The site to be bound on this bacterial VapC family toxin, part of a type II toxin-antitoxin system, poses a mixed chemical problem. Its helices and loops place hydrophobic side chains beside charged groups and exposed backbone, and a binder must compensate for the water it strips from any polar group.

Target sequence: MYNLRYLLDTHALLWLIDDSTLLGTAVKEVYLDEDNIIFLSMASIWEIAIKKSGKKLQIPGSLSEFVTNHVRGNKIDLMPIELNHLYQLENLMFNHKDPFDRLIISQAIAENIPVLSKDKAFDDYPVERVW

Starting nanobody: EVQLVESGGGLVQPGGSLTLSCAASGFIFGFGKMAWYRQAPGKKRELVAGISVLGNIEYMDSVKGRFTISRDNAKNSVYLQMNSLRAEDTAVYYCAAKTRRPRKLTHYWGQGTLVTVSS

This is the structural model for those sequences.
């Protein structure tokens, strides 16, 4: 059986968790197929931590509870940041200002996997975007 | 596994207030869009109010401003505060949860609690 791998961006994760009508149909199909491997970057966890600390994002309970219940509990695997991801980031075209998105894009390029994202700006990079 | 138990229904006069409670138990697998639905005799079940995992709230138009949904994570409970009750609010009220086991959407329903608004 061939297992496809996908990388969520931060907003896609939040819409998935919230069962939002804004979640792309293709993303829902990808998620519900149990043979697919769904990753979330540590960059997204970092972004959520910063926004919670700055009171720009509310999540239920602590960050630890959020990761346990809503990331791992949804069978979403965490992708650590590796040196080859950072080497990719160093050479990434500067089409975005958002440092979290830029790292997520760099990880997707380095790992050769599609990104689950609504943001069409990802189409400016050599990654497949699914929505 | 997941069980939803409603309470707080009863008979109340027009203009009165009731608080419905729904206690959730069992394994809640990182999900928790919780909602109240109601069904009057001879009518379809309709969404009254919903509250998402991240705290986004929706209400049906006819209850907006009169009803308030809230969630108490410590008690694993959801509430519906119903004020300024009208005869047309008479219905069986159901607590519902939309949860995901690993990558499988599952809907849970309580048994319902009757609210009667009558003189």
């Amino acid at each position: 059986m061939y297992n496809l791998r996908y990388l969520l961006d931060t907003h896609a994760l939040l819409w998935l968790i919230d069962d939002s009508t804004l979640l792309g149909t293709a993303v829902k199909e990808v998620y519900l197929d149990e043979d697919n491997i769904i990753f979330l970057s540590m960059a997204s966890i970092w972004e959520i931590a910063i926004k919670k600390s700055g009171k720009k994002l509310q999540i239920p309970g602590s960050l630890s509870e959020f990761v346990t219940n809503h990331v791992r509990g949804n069978k979403i695997d965490l992708m650590p940041i590796e040196l080859n991801h950072l080497y990719q980031l160093e050479n990434l075209m500067f089409n975005h200002k958002d440092p979290f998105d830029r790292l997520i894009i760099s990880q997707a390029i380095a790992e050769n996997i599609p990104v689950l994202s609504k943001d069409k700006a990802f189409d400016d990079y050599p990654v497949e975007r699914v929505w | 596994e997941v069980q939803l138990v409603e309470s707080g229904g009863g008979l109340v006069q027009p203009g009165g207030s009731l608080t419905l409670s729904c206690a959730a138990s069992g394994f809640i697998f990182g999900f928790g869009k919780m909602a109240w639905y109601r069904q009057a005799p001879g009518k379809k079940r309709e969404l009254v109010a919903g509250i998402s995992v991240l705290g986004n709230i929706e209400y049906m138009d006819s209850v907006k401003g009169r009803f308030t949904i809230s969630r108490d994570n410590a008690k694993n409970s959801v509430y519906l505060q119903m004020n300024s009750l009208r005869a047309e609010d008479t219905a069986v009220y159901y607590c519902a949860a939309k949860t995901r086991r690993p990558r499988k959407l599952t809907h849970y329903w309580g048994q319902g609690t009757l609210v009667t608004v009558s003189s």

All structures and binding effects here are computed, and none was measured. Residues are numbered sequentially along each chain, not by an antibody scheme. Mutations are always in the nanobody, and each mutant is built on, and compared with, the best design so far.

## Lys33Ile

Lys33, in CDR1, makes no steady contact with the target. With isoleucine there, predicted binding is greatly improved, and the mutation is kept. Ile33 packs against target Asp18, as Ser52 of the binder now does too. A compact, branched side chain probably helps seat the loops around this aspartate.

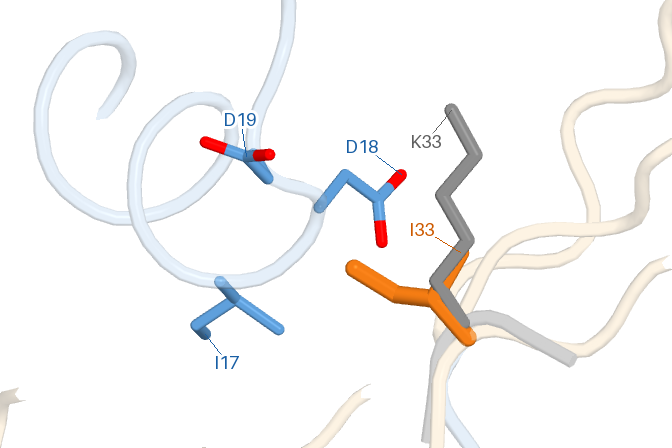
Lys33Ile beside target Ile17, Asp18 and Asp19, with the old side chain gray, the new one orange and target residues blue. Only one of the repeated predictions is pictured each time, with dashes for its possible hydrogen bonds; only those that persist from model to model count as bonds in the text.

## Ser52Asp + Val53Ala

In CDR2, Ser52 hydrogen-bonds to target Asp18, while Val53 rests against target Ile17, Pro60 and His70. Predicted affinity falls sharply, and the pair is dropped. The mutant cannot be placed reliably on the target. Repulsion between aspartates and lost hydrophobic packing are both plausible causes.

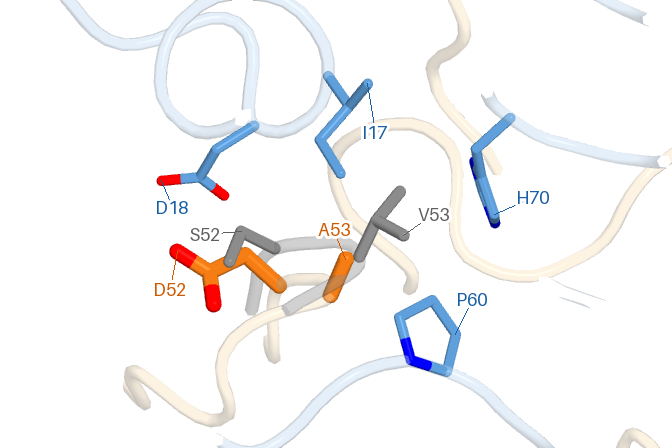
Ser52Asp + Val53Ala with target Ile17, Asp18, Pro60 and His70.

## Ser52Thr + Arg100Leu

Ser52 contacts target Asp18. Arg100, in CDR3, forms a salt bridge with target Asp19, bonds to the Leu16 backbone and lies against Tyr31. The pair is predicted to strengthen binding and is carried forward. Thr52 preserves the serine's contacts, while Leu100 packs against target Asp19 and bonds through its backbone to Tyr31. Leucine may be cheaper to bury than arginine, though this mutant does not separate the two changes.

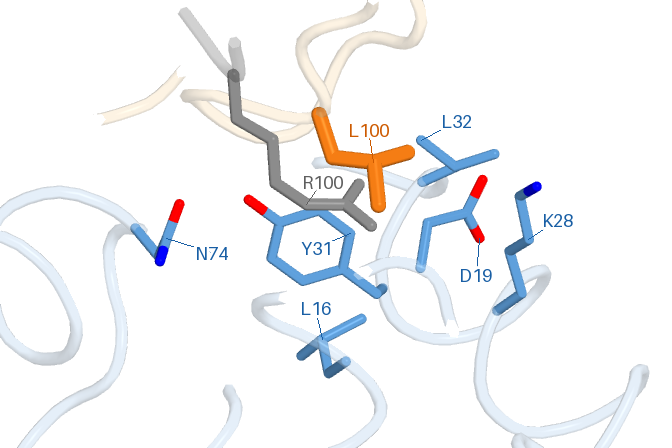
Arg100Leu with target Leu16, Asp19 and Tyr31.

## Arg101Trp + Pro102Gly

In CDR3, Arg101 bonds to the backbone of target Gly73, and Pro102 leans on target Lys75. Predicted binding is essentially unchanged, so neither mutation is kept. Trp101 covers target Gly73 and bonds to the Asn69 backbone, while the Gly102 backbone bonds to target Asn74. Gains and losses may cancel.

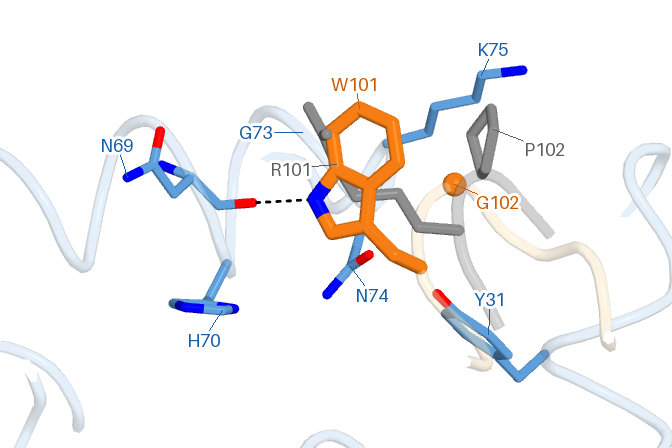
Arg101Trp + Pro102Gly with target Asn69, Gly73, Asn74 and Lys75.

## Arg103Leu + Leu105Ile

Arg103, in CDR3, hydrogen-bonds to the backbone of target Tyr31, Asp33 and Asn36, whereas Leu105 only grazes target Lys28 and Leu32. Predicted binding is greatly reduced, and the mutant is discarded. Ile105 packs more fully and Leu103 retains much of the arginine's packing, but the hydrogen bonds at 103 vanish. Their loss is the likelier cause, since a leucine side chain has no donors.

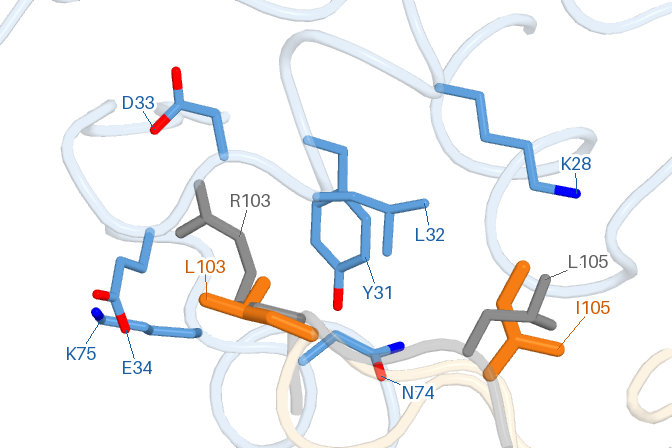
Arg103Leu + Leu105Ile with target Lys28, Tyr31, Leu32, Glu34 and Lys75.

## Thr52Ser + Arg101Gly

Thr52 bonds to target Asp18, and Arg101 to target Gly73. Predicted affinity holds about level, so the best design so far stands. Ser52 keeps the same contacts, while Gly101 hardly reaches the target. Neither the threonine methyl nor this arginine seems essential, which points to Leu100 as the source of the earlier gain.

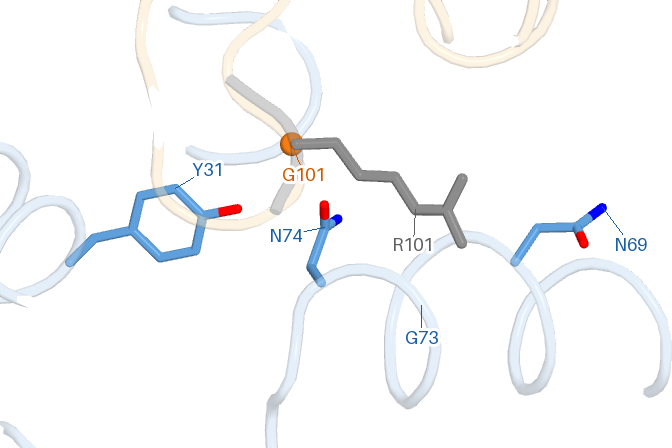
Arg101Gly with target Tyr31, Asn69, Gly73 and Asn74.

## Leu54Arg

Leu54, in CDR2, nestles against target Leu14, Ile17 and Asp18. Arginine is predicted to weaken binding severely and is rejected. It gains a salt bridge to target Asp18 but loses Ile17, and binder Phe31 and Ile33 lose packing too. The charge pair apparently cannot repay a poorer fit on this partly hydrophobic patch.

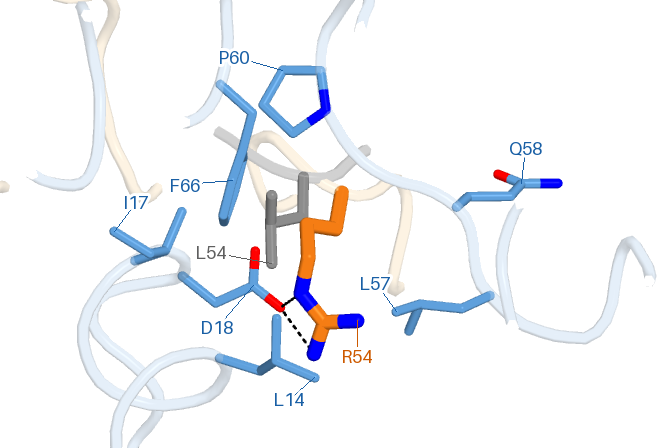
Leu54Arg with target Leu14, Ile17 and Asp18.

## Thr52Pro + Asn56Pro

Both of these CDR2 residues hydrogen-bond to target Asp18. With prolines, predicted affinity falls, and the pair is set aside. Pro52 still touches the aspartate without bonding to it, and Pro56 has no stable contact. Proline lacks a donor and constrains the loop, which probably outweighs a new backbone bond from binder Gly55.

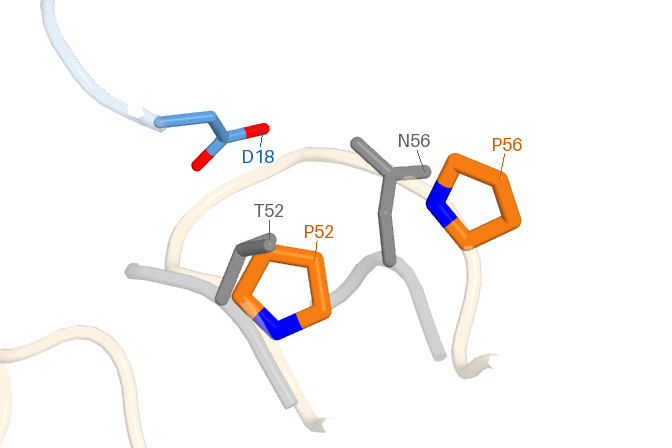
Thr52Pro + Asn56Pro with target Asp18.

## Val53Thr + Leu100Arg

Val53 sits against target Ile17, and Leu100 against target Asp19. Predicted binding is much reduced, so both residues stay. Thr53 keeps the valine's contacts and Arg100 regains its salt bridge, but binder Arg103 loses its packing against target Ile38 and a bond to Tyr31. Arginine at 100 may unsettle CDR3, although a polar group at 53 could also be costly.

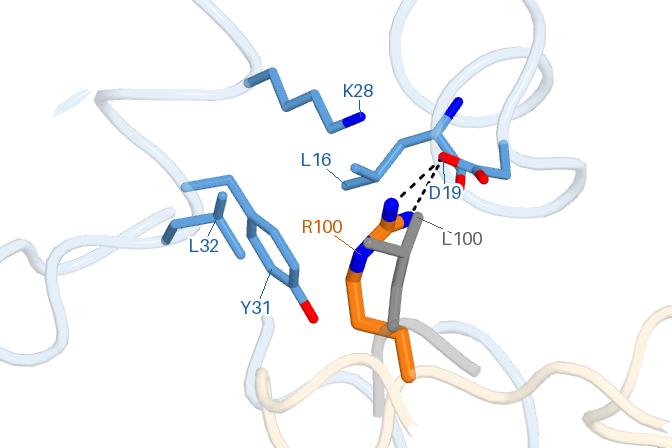
Leu100Arg with target Leu16, Asp19 and Tyr31.

## Leu100Gln

Leu100, which touches target Asp19 and bonds to Tyr31, now changes alone. Predicted affinity falls steeply, and leucine is retained. Gln100 trades those contacts for a bond to the backbone of target Leu16, and binder Arg103 again loses target Ile38. Together with the arginine results, this suggests a preference for a nonpolar side chain.

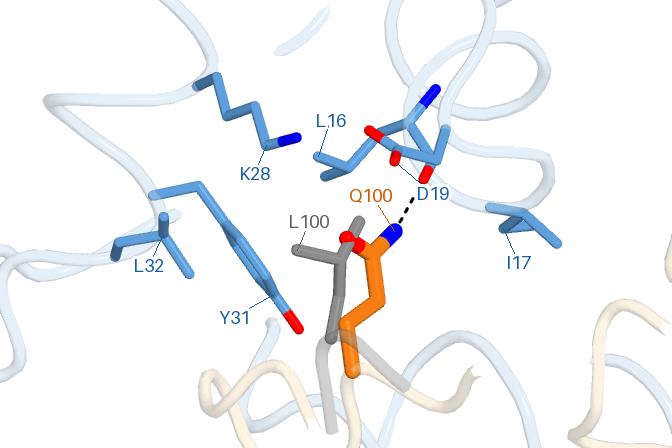
Leu100Gln with target Leu16, Asp19 and Tyr31.

## Gly30Thr + Leu54Tyr

Gly30, in CDR1, brushes target His70, while Leu54 occupies the patch at target Leu14 and Ile17. The pair is predicted to weaken binding greatly and is dropped. Thr30 remains peripheral, and Tyr54 extends to target Ile59, Pro60 and Phe66, but CDR3 loses contact with target Gly73 and Ile38. The bulky ring may shift the whole nanobody, though its effect is not isolated.

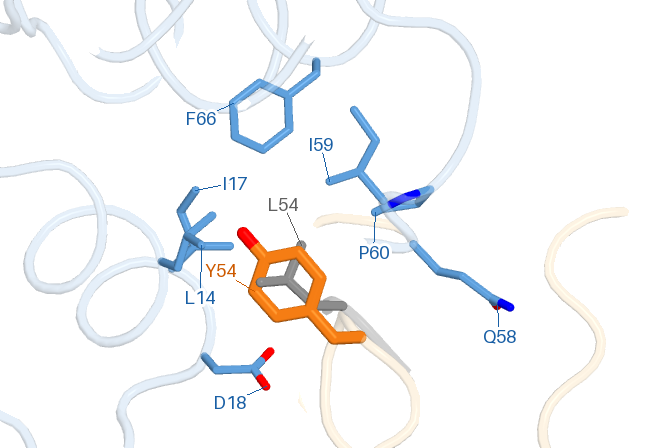
Leu54Tyr with target Leu14, Ile17, Ile59, Pro60 and Phe66.

## Arg103Tyr + Lys104Leu

Arg103 grips the target backbone, and its neighbor Lys104 skims target Leu32. Predicted binding is strongly reduced, and neither change survives. Tyr103 contacts target Glu34 and bonds to Lys75, while Leu104 makes no lasting contact. A tyrosine hydroxyl probably cannot replace the spread of donors on arginine's guanidinium group.

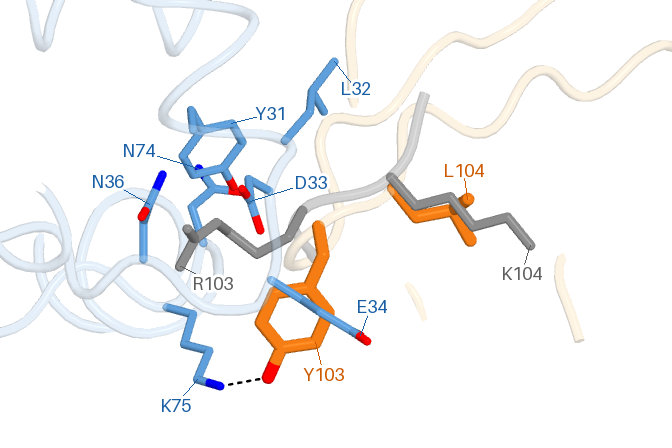
Arg103Tyr + Lys104Leu with target Tyr31, Leu32, Glu34 and Lys75.

## Lys98Arg

Lys98, in CDR3, forms a salt bridge with target Asp19. Arginine leaves predicted binding about unchanged, so lysine stays. Arg98 keeps the bridge and adds a bond to the aspartate's backbone. Either positive side chain seems to serve.

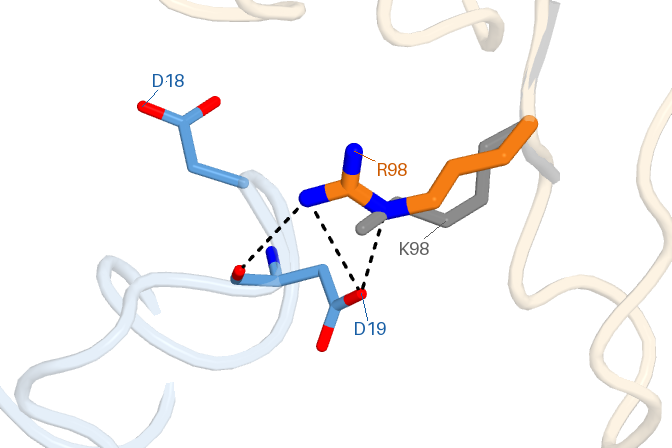
Lys98Arg with target Asp18 and Asp19.

## Leu54Asn + Arg103Gly

Leu54 covers target Leu14 and Ile17, and Arg103 binds the target backbone around Asp33. Predicted affinity falls a long way, and the mutant is discarded. No trustworthy complex emerges, so there are no new contacts to read. Presumably the design suffers from losing an anchor in both loops.

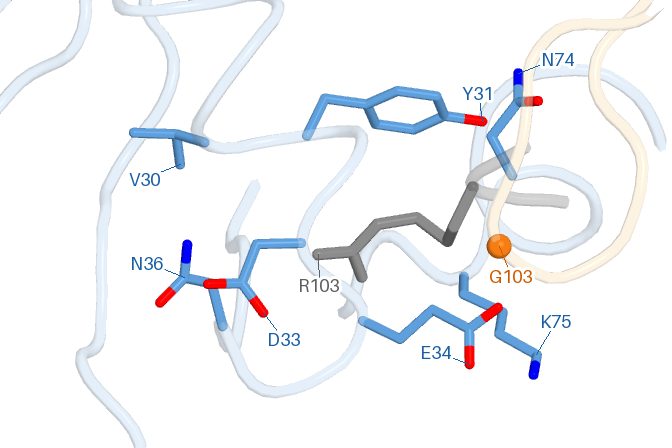
Arg103Gly, laid onto the earlier design's pose, with target Tyr31, Asp33, Glu34 and Asn36.

## Phe31Val + Leu105Ile

Phe31, in CDR1, lies against target Asn69 and His70, while Leu105 only just reaches target Lys28 and Leu32. Predicted affinity rises, and both mutations are kept. Val31 retains target His70, Ile105 packs against target Leu32, and binder Arg103 adds bonds to the backbone of target Asn74 and Lys75. The loops may settle closer, but neither mutation can be credited alone.

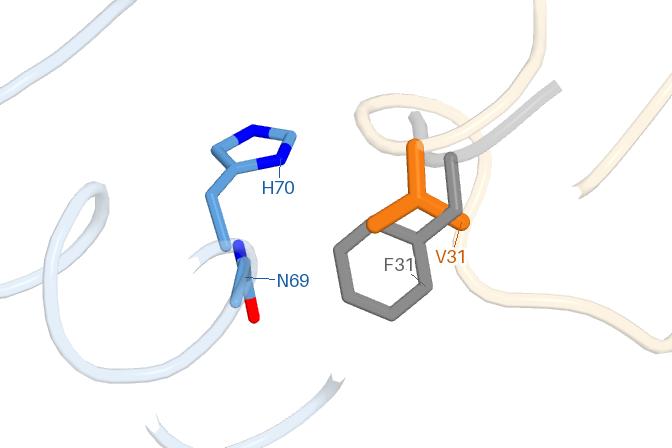
Phe31Val with target Asn69 and His70.

## Gly30Ser

Gly30 still makes only glancing contact with target His70. Predicted binding is effectively unchanged, and glycine remains. Ser30 merely brushes target Asn69 and His70, probably too lightly to matter.

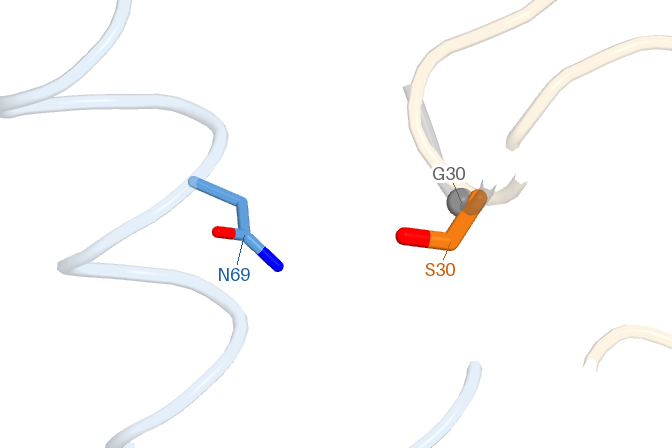
Gly30Ser with target Asn69.

## Gly30Ser + Pro102Gly

Gly30 lies at the edge of target His70, and Pro102 rests on target Lys75. Predicted binding is improved, and the pair is carried forward. Ser30 stays marginal, while the Gly102 backbone bonds to target Gly73 and Asn74. Glycine offers flexibility and the amide hydrogen that proline lacks. Since Gly30Ser alone does little, Pro102Gly is the likely contributor, although its neutral result alongside Arg101Trp suggests that context matters.

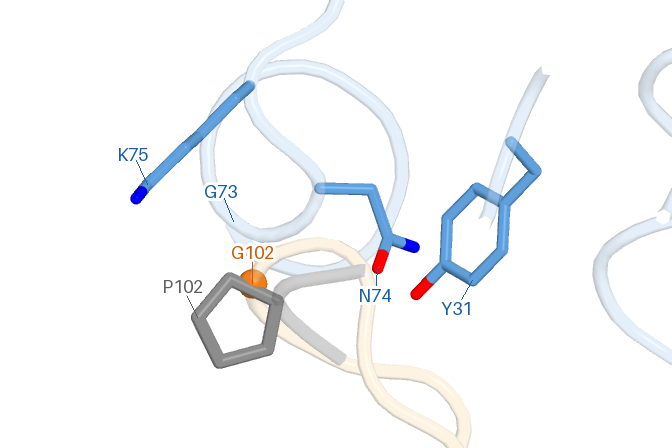
Pro102Gly with target Tyr31, Gly73, Asn74 and Lys75.

## Leu100Gln + Arg103Met

Leu100 now packs against target Leu16, Asp19 and Tyr31, and Arg103 bonds to the backbone of target Asp33, Asn36, Asn74 and Lys75. The pair is predicted to weaken binding drastically and is rejected. Gln100 bonds to target Ser20 instead, and Met103 moves onto target Leu16, Tyr31 and Leu32 without hydrogen bonds. Earlier mutants suggest that both changes hurt.

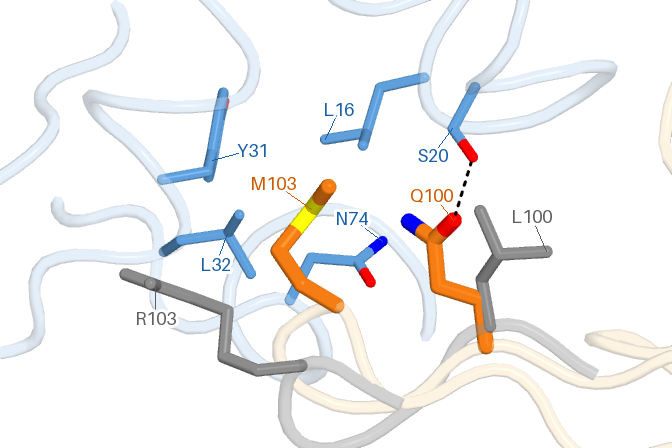
Leu100Gln + Arg103Met, with the old binder laid onto the new pose, beside target Leu16, Ser20, Tyr31 and Leu32.

## What the predictions favor

The best design overall carries Gly30Ser + Phe31Val + Lys33Ile + Ser52Thr + Arg100Leu + Pro102Gly + Leu105Ile. Its interface is confidently modelled, and its predicted binding is greatly improved over the start.

Final sequence: EVQLVESGGGLVQPGGSLTLSCAASGFIFSVGIMAWYRQAPGKKRELVAGITVLGNIEYMDSVKGRFTISRDNAKNSVYLQMNSLRAEDTAVYYCAAKTLRGRKITHYWGQGTLVTVSS

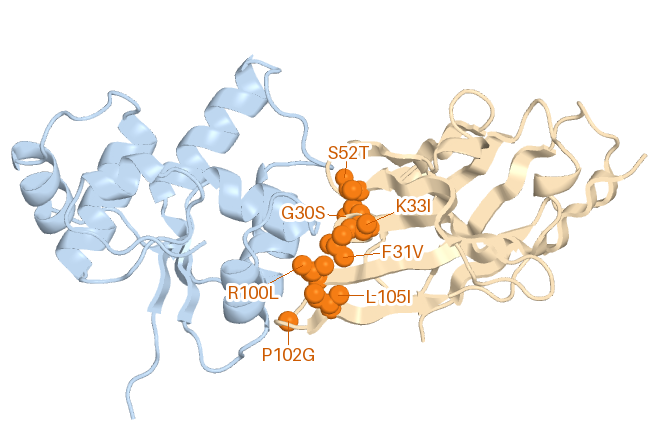
The final complex, with the target pale blue, the binder pale orange and side chains that differ from the start as orange spheres.

Around target Asp18, the predictions favor neutral hydrogen-bond donors at binder positions 52 and 56, flanked by aliphatic Ile33, Val53 and Leu54. Target Asp19 is served by lysine or arginine at 98, with leucine at 100. Further along CDR3, they favor Arg103 for bonding to exposed target backbone and, in the final context, glycine at 102. Binder Val31 and Ile105 are favored as a pair, while the side chain at 101 appears tolerant of change.

The changes to avoid, several seen only in pairs, are replacing Arg103, putting polar or bulky residues at 54 or polar ones at 100, and placing aspartate or proline beside target Asp18. On this surface, an added salt bridge or a larger contact patch is not expected to help if it disturbs the fit elsewhere.